# Nanobody design against a conserved domain protein from Lactobacillales

Target sequence: MWIEELPNGKYKFFERYKDPYTEKWRRVSVTLDSGSSRAKKEAQKLLDEKIENKLSNLKALIYFLQTSLTIGGDFIGKD

Starting nanobody (the binder, numbered sequentially): EVQLAESGGGLVEPGGSLRLSCAASGRIFDNYGLGWGRQAPGKQRELVATIGFFGRTDYVDSVKGRFTISRDNAKNTVYLQMNSLKPEDTAVYYCNADYFDGGGEERDSWGQGTQVTVSS

The two are predicted to dock like this:
């Protein structure tokens, strides 16, 4: 995690992570009203949740696409 | 502005270990993301490991399980412990600091590099 103070007095917090499906390095960010130690802990929690949600959504999408390619011809073609 | 000074490179046999260090100097909050990259001969520089302020780490697959990134926030120092080294790990290793200038564009800062050579 790292932090940038914005011109409007808010604070933007960043985290880098490796996307295991594309093998690309990616970033997420959140903006909070404060840069205090308490705000840094909150920002880390929010950033971790964003990364987990993105990775979980990609995993679910890949599983859906793989399942649809394997099953979709049977199920979609029947209806 | 951030300055990065790497050390710990050298010649090592396959299967050996090295520990790289990076002293990060500069100020202003915790306003840069830390990491290690490498550039092998004839290849583009690649980021291989990252570490966040609270110790979140990530790695490229080729080094996962062999390399460990760590940081000492009191000393503003980042480490890369490299175990089970292979000839393909031969590269110049660079400390990385990722930051923004407020314009929204990502800007990376890299150290001068330290040579790691894995050879018989």
């Amino acid at each position: 995690m790292w932090i940038e103070e914005l011109p409007n007095g808010k604070y933007k917090f960043f985290e880098r992570y490796k996307d295991p499906y594309t093998e690309k390095w990616r970033r997420v960010s959140v903006t909070l009203d404060s840069g205090s130690s308490r705000a840094k802990k909150e920002a880390q929690k929010l950033l971790d949740e964003k990364i987990e949600n993105k990775l979980s959504n990609l995993k679910a999408l890949i599983y859906f696409l793989q399942t649809s390619l394997t099953i979709g011809g049977d199920f979609i073609g029947k209806d | 502005e951030v300055q990065l000074a790497e050390s710990g490179g050298g010649l090592v046999e396959p299967g050996g270990s090295l520990r790289l260090s990076c002293a990060a100097s500069g100020r202003i909050f915790d306003n840069y993301g830390l990491g290690w990259g490498r550039q092998a001969p004839g290849k583009q520089r690649e980021l291989v490991a990252t570490i966040g302020f609270f110790g979140r780490t990530d790695y490229v697959d080729s080094v996962k399980g062999r390399f460990t990134i760590s940081r000492d926030n009191a000393k503003n120092t980042v480490y890369l412990q490299m175990n089970s080294l292979k000839p393909e790990d031969t590269a110049v290793y660079y400390c990385n600091a990722d930051y923004f200038d407020g314009g929204g564009e990502e800007r990376d800062s890299w150290g001068q590099g330290t040579q790691v050579t894995v050879s018989s």

All structures and effects on binding described here were computed, not measured.

## 1. N96G

N96G, in CDR3, was predicted to diminish binding, so the starting design remained the parent (the best design so far). Binder Asn96 had hydrogen-bonded to target Arg16, and the variant could not be placed reliably on the target. Glycine removes the side chain and loosens the backbone, and either effect may have mattered.

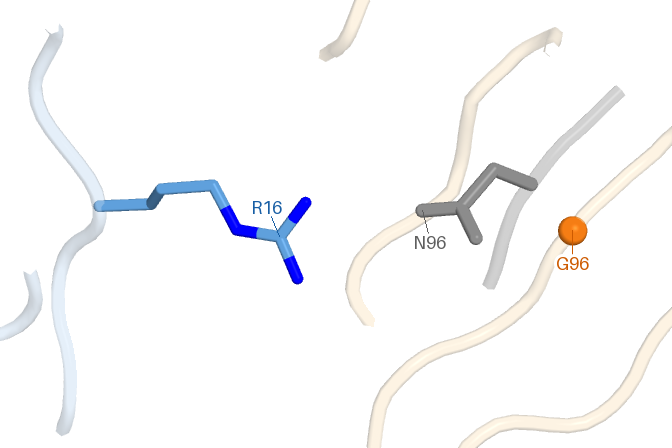
N96G beside target Arg16, with the old side chain in gray, the new one in orange and target residues in blue. Dashes in these pictures mark polar contacts in a single prediction; a bond that most other predictions lack is treated as absent in the text.

## 2. D58S

The CDR2 substitution D58S was also predicted to diminish binding and was dropped. Binder Asp58 had rested against target Tyr17, Lys18 and Trp25 and hydrogen-bonded to the Lys18 backbone. No dependable binding mode emerged with serine, which is uncharged and perhaps too short for that bond.

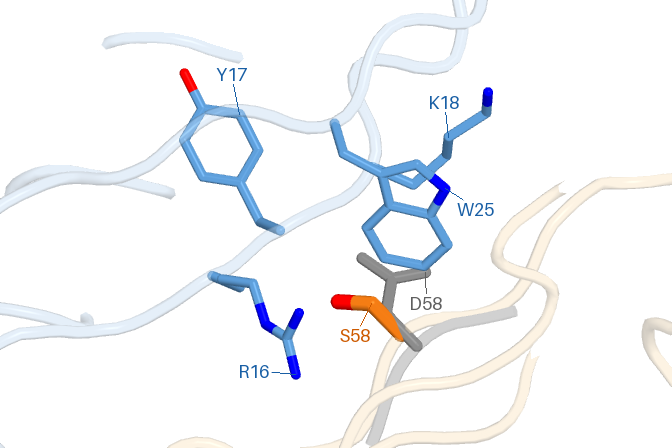
D58S with target Arg16, Tyr17, Lys18 and Trp25.

## 3. D30L

With D30L in CDR1, predicted binding diminished, and the parent stayed. Binder Asp30 had formed a salt bridge with target Lys40 and a backbone-to-backbone hydrogen bond with target Ile3. The variant's placement was uncertain, but leucine cannot pair with a charge, which suggests that the salt bridge was useful.

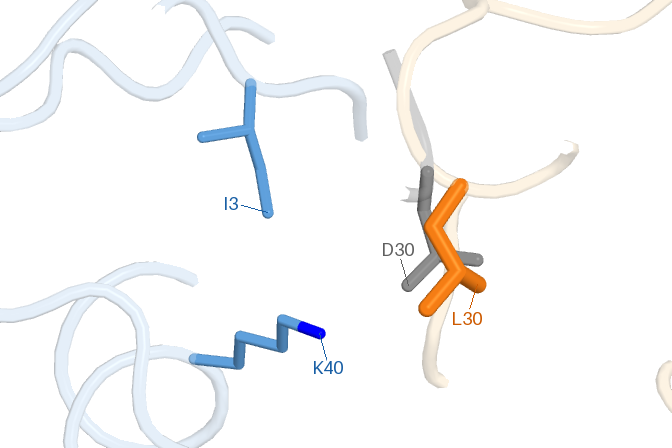
D30L with target Ile3 and Lys40.

## 4. R56Y

R56Y, in CDR2, was predicted to diminish binding sharply and was rejected. Binder Arg56 had lain against target Glu15 and Ile51 and formed a salt bridge with target Asp48. The variant had no convincing bound structure. This acidic patch probably suits a long, positive side chain better than a neutral ring.

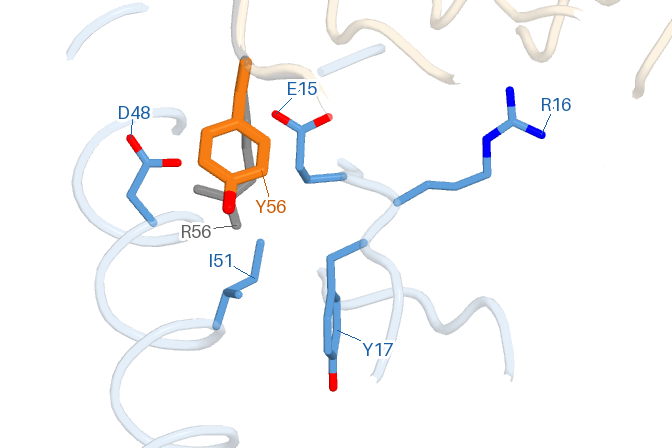
R56Y, overlaid on the parent's pose, with target Glu15, Arg16, Tyr17, Asp48 and Ile51.

## 5. F100Y

Predicted binding diminished with F100Y in CDR3, which was not kept. Binder Phe100 had packed against target Glu4 and Phe14, whereas the tyrosine variant's position was unresolved. The added hydroxyl may have been hard to accommodate, though the contacts did not show why.

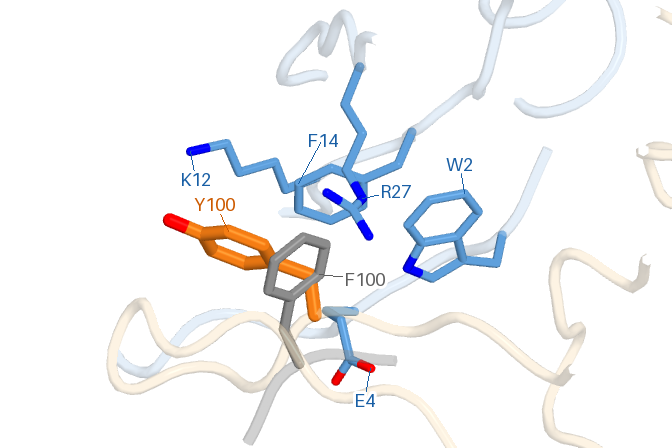
F100Y with target Trp2, Glu4, Lys12, Phe14 and Arg27.

## 6. G33R

G33R, in CDR1, was predicted to diminish binding greatly and was discarded. Binder Gly33 had only grazed target Trp2 and Arg16, and the variant yielded no trustworthy complex. Arginine probably crowded this spot while bringing a positive charge close to target Arg16.

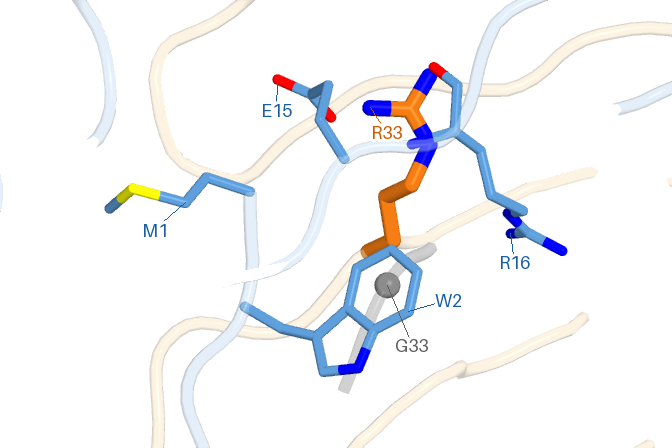
G33R, overlaid on the parent's pose, with target Met1, Trp2, Glu15 and Arg16.

## 7. D101N

The CDR3 substitution D101N diminished predicted binding, leaving the parent in place. Binder Asp101 had made only marginal contact with target Glu4, yet the variant could not be positioned with confidence. The contacts did not explain this, since removing a negative charge near a glutamate would ordinarily seem harmless.

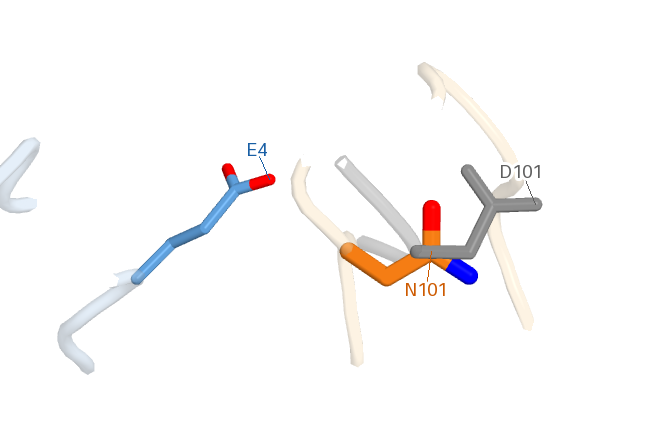
D101N with target Glu4.

## 8. Y59F

Y59F, in CDR2, left predicted binding essentially unchanged and was not adopted. Tyrosine and phenylalanine both just brushed target Lys18 and Trp25, so the hydroxyl appeared to contribute little.

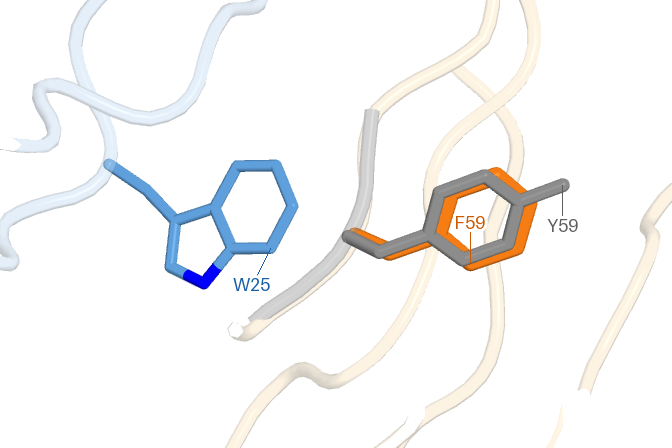
Y59F with target Trp25.

## 9. T50Y

T50Y, in CDR2, was predicted to boost binding, and this variant became the parent. Binder Thr50 had packed against target Arg16 and Trp25. Tyrosine kept those contacts, extended to target Trp2 and Glu15, and hydrogen-bonded to Glu15 and the target's Met1 backbone.

Elsewhere, binder Arg56 gained a hydrogen bond to the backbone of target Arg16, while binder Leu34 and Asn96 lost their bonds to that residue. A large ring with a polar tip apparently more than repaid those losses.

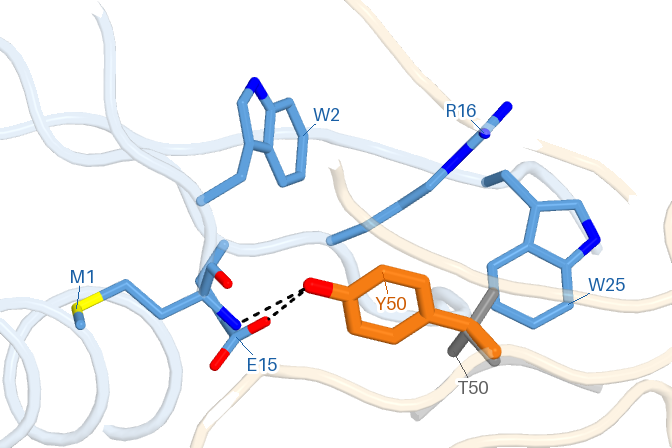
T50Y with target Met1, Trp2, Glu15, Arg16 and Trp25.

## 10. D58Q

Against the new parent, D58Q was predicted to diminish binding and was dropped. Glutamine still packed against target Tyr17 and Trp25 but lost aspartate's packing and backbone hydrogen bond at target Lys18. Binder Arg56 also left target Ile51, although binder Asn96 regained its bond to target Arg16. Together with the serine result, this suggested that both aspartate's length and its charge suit the site.

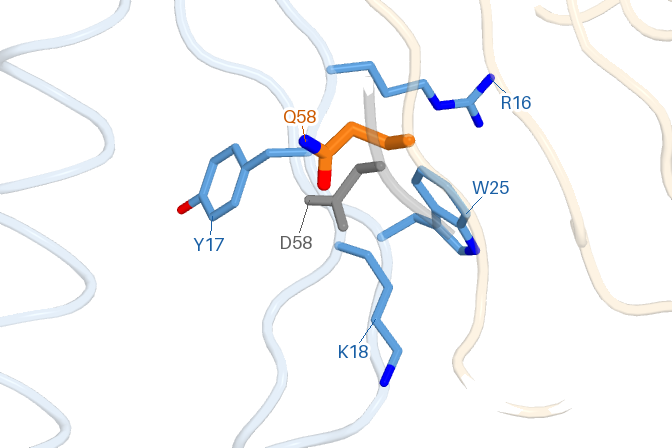
D58Q with target Arg16, Tyr17, Lys18 and Trp25.

## 11. G33K

G33K was predicted to diminish binding severely, and the parent was retained. In this parent, binder Gly33 lightly touched target Trp2; with lysine, no credible arrangement was found. As with arginine, bulk, positive charge or both could have been responsible.

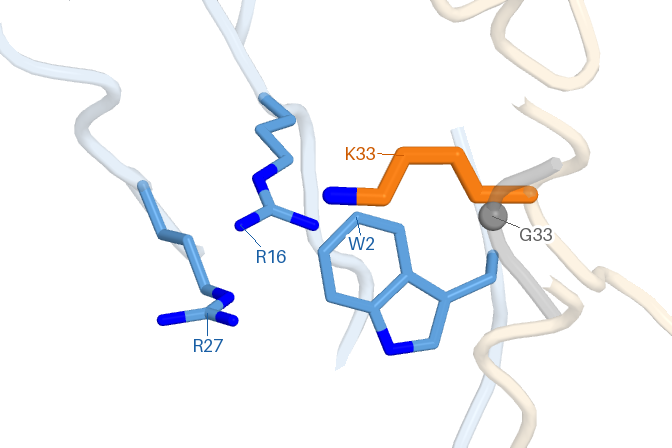
G33K, overlaid on the parent's pose, with target Trp2, Arg16 and Arg27.

## 12. Y50I

Y50I diminished predicted binding, so the binder kept Tyr50. Like the original threonine, isoleucine reached only target Arg16 and Trp25, giving up the contacts with target Met1, Trp2 and Glu15. New backbone hydrogen bonds from binder Gly33 and Leu34 to target Arg16, and a salt bridge from binder Asp61 to target Lys18, did not compensate. Hydrophobicity alone seemed insufficient without tyrosine's reach and hydroxyl.

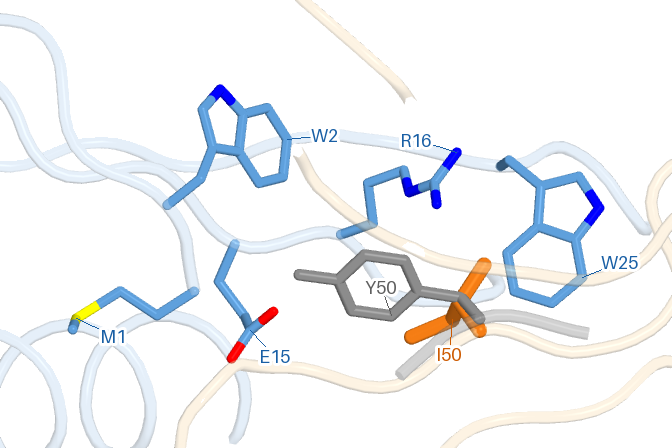
Y50I with target Met1, Trp2, Glu15, Arg16 and Trp25.

## 13. G52S

G52S, in CDR2, was predicted to diminish binding and was set aside. Binder Gly52 had skimmed target Met1 and Glu15, whereas serine packed against Met1 and hydrogen-bonded to its backbone. Other contacts appeared too, including a salt bridge from binder Arg27 to target Glu4. However, binder Phe54 lost target Gln44 and binder Arg56 lost target Ile51, so the added side chain may have nudged CDR2 away from these helical residues.

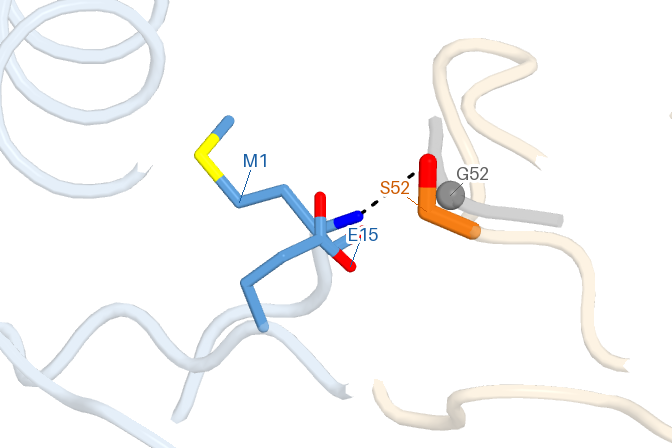
G52S with target Met1 and Glu15.

## 14. N31G

N31G, in CDR1, was predicted to boost binding greatly and was carried forward with T50Y. Binder Asn31 had been in faint contact with target Trp2 and Ile3, and glycine added only a light touch on target Met1.

The larger changes lay elsewhere. Binder Phe100 gained packing against target Trp2, Ile3 and Glu4, while losses included binder Asp98's salt bridge to target Arg27 and binder Phe53's backbone bond to target Met1. Glycine may have provided room or flexibility for the loops to settle against the target's first strand.

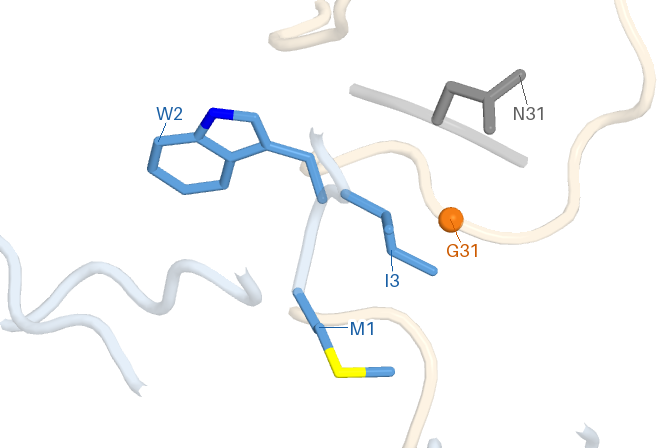
N31G with target Met1, Trp2 and Ile3.

## 15. F54Q

For F54Q in CDR2, the prediction was diminished binding, and the parent stayed. Binder Phe54 had covered target Met1, Lys40, Lys41 and Gln44, but glutamine retained only Met1 and Gln44. Binder Phe100 also lost target Ile3, though binder Phe53 recovered its backbone bond to target Met1. The aromatic face probably fitted the lysines' hydrocarbon stems better than an amide did.

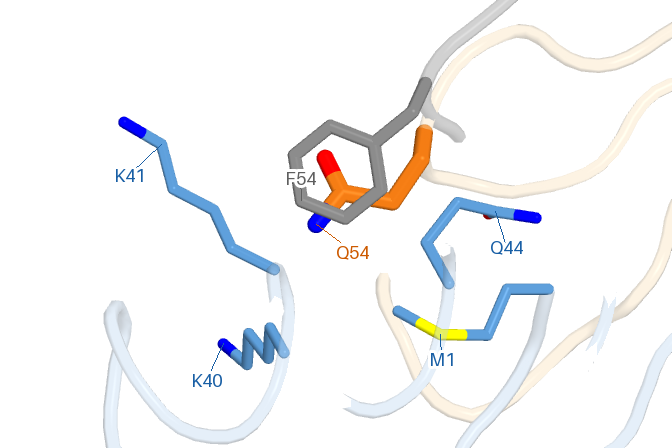
F54Q with target Met1, Lys40, Lys41 and Gln44.

## 16. D98I

D98I, in CDR3, boosted predicted binding and joined T50Y and N31G in the parent. Binder Asp98 had packed against target Trp2 and formed a salt bridge with target Arg16; isoleucine packed against both. Binder Leu47 and Asn96 regained contact with Arg16, and binder Tyr32 gained a backbone bond to target Met1, while binder Tyr50 lost Trp2. Nonpolar packing beside the tryptophan, with these adjustments, apparently outweighed the charge pair.

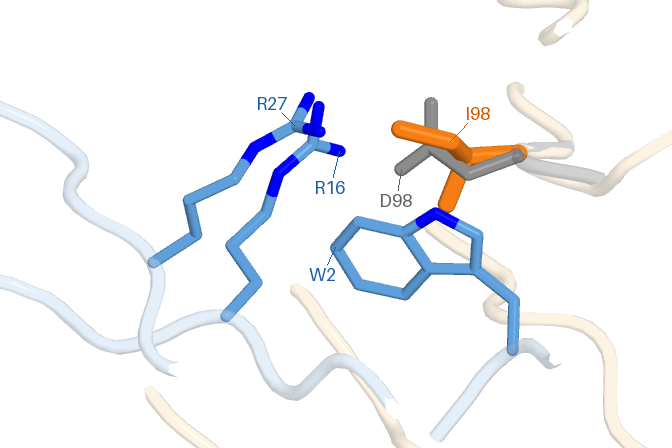
D98I with target Trp2, Arg16 and Arg27.

## 17. F53V

Predicted binding was about the same with F53V in CDR2, so the parent was kept. Valine packed against target Met1 as phenylalanine had, although binder Tyr32 lost its backbone bond to that residue. A smaller hydrophobic side chain seemed adequate here.

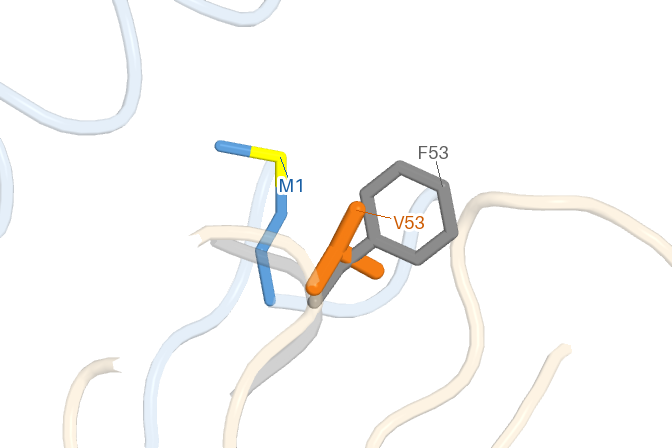
F53V with target Met1.

## What the target wants from a binder

The best design combined N31G, T50Y and D98I. Its interface was modelled with confidence, and it was predicted to bind far better than the starting nanobody.

Final sequence: EVQLAESGGGLVEPGGSLRLSCAASGRIFDGYGLGWGRQAPGKQRELVAYIGFFGRTDYVDSVKGRFTISRDNAKNTVYLQMNSLKPEDTAVYYCNAIYFDGGGEERDSWGQGTQVTVSS

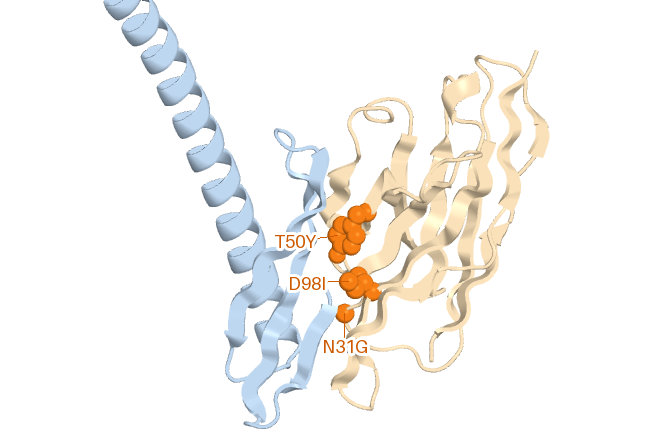
The final complex, with the target in pale blue, the binder in pale orange and side chains that differ from the start as orange spheres.

The predictions favored covering the target's strands around Trp2, Glu15, Arg16 and Trp25. On the binder, this meant a long aromatic with a hydrogen-bonding tip at position 50, a branched hydrophobic residue at 98 and phenylalanine at 100. Binder Phe54 extended the packing to target Lys40, Lys41 and Gln44.

The favored polar anchors were binder Asp30 with target Lys40, binder Arg56 with target Asp48, binder Asp58 with the target's Lys18 backbone, and binder Asn96 with target Arg16. Binder Glu106 and Asp108 formed salt bridges with target Arg27 and Arg16, respectively, but were never varied.

Glycine was preferred at binder positions 31, 33 and 52, while 53 and 59 tolerated the nonpolar replacements tried. The predictions argued most strongly against long, positive side chains at 33 and tyrosine in place of Arg56, and also against neutralizing the binder's aspartates at 30, 58 and 101.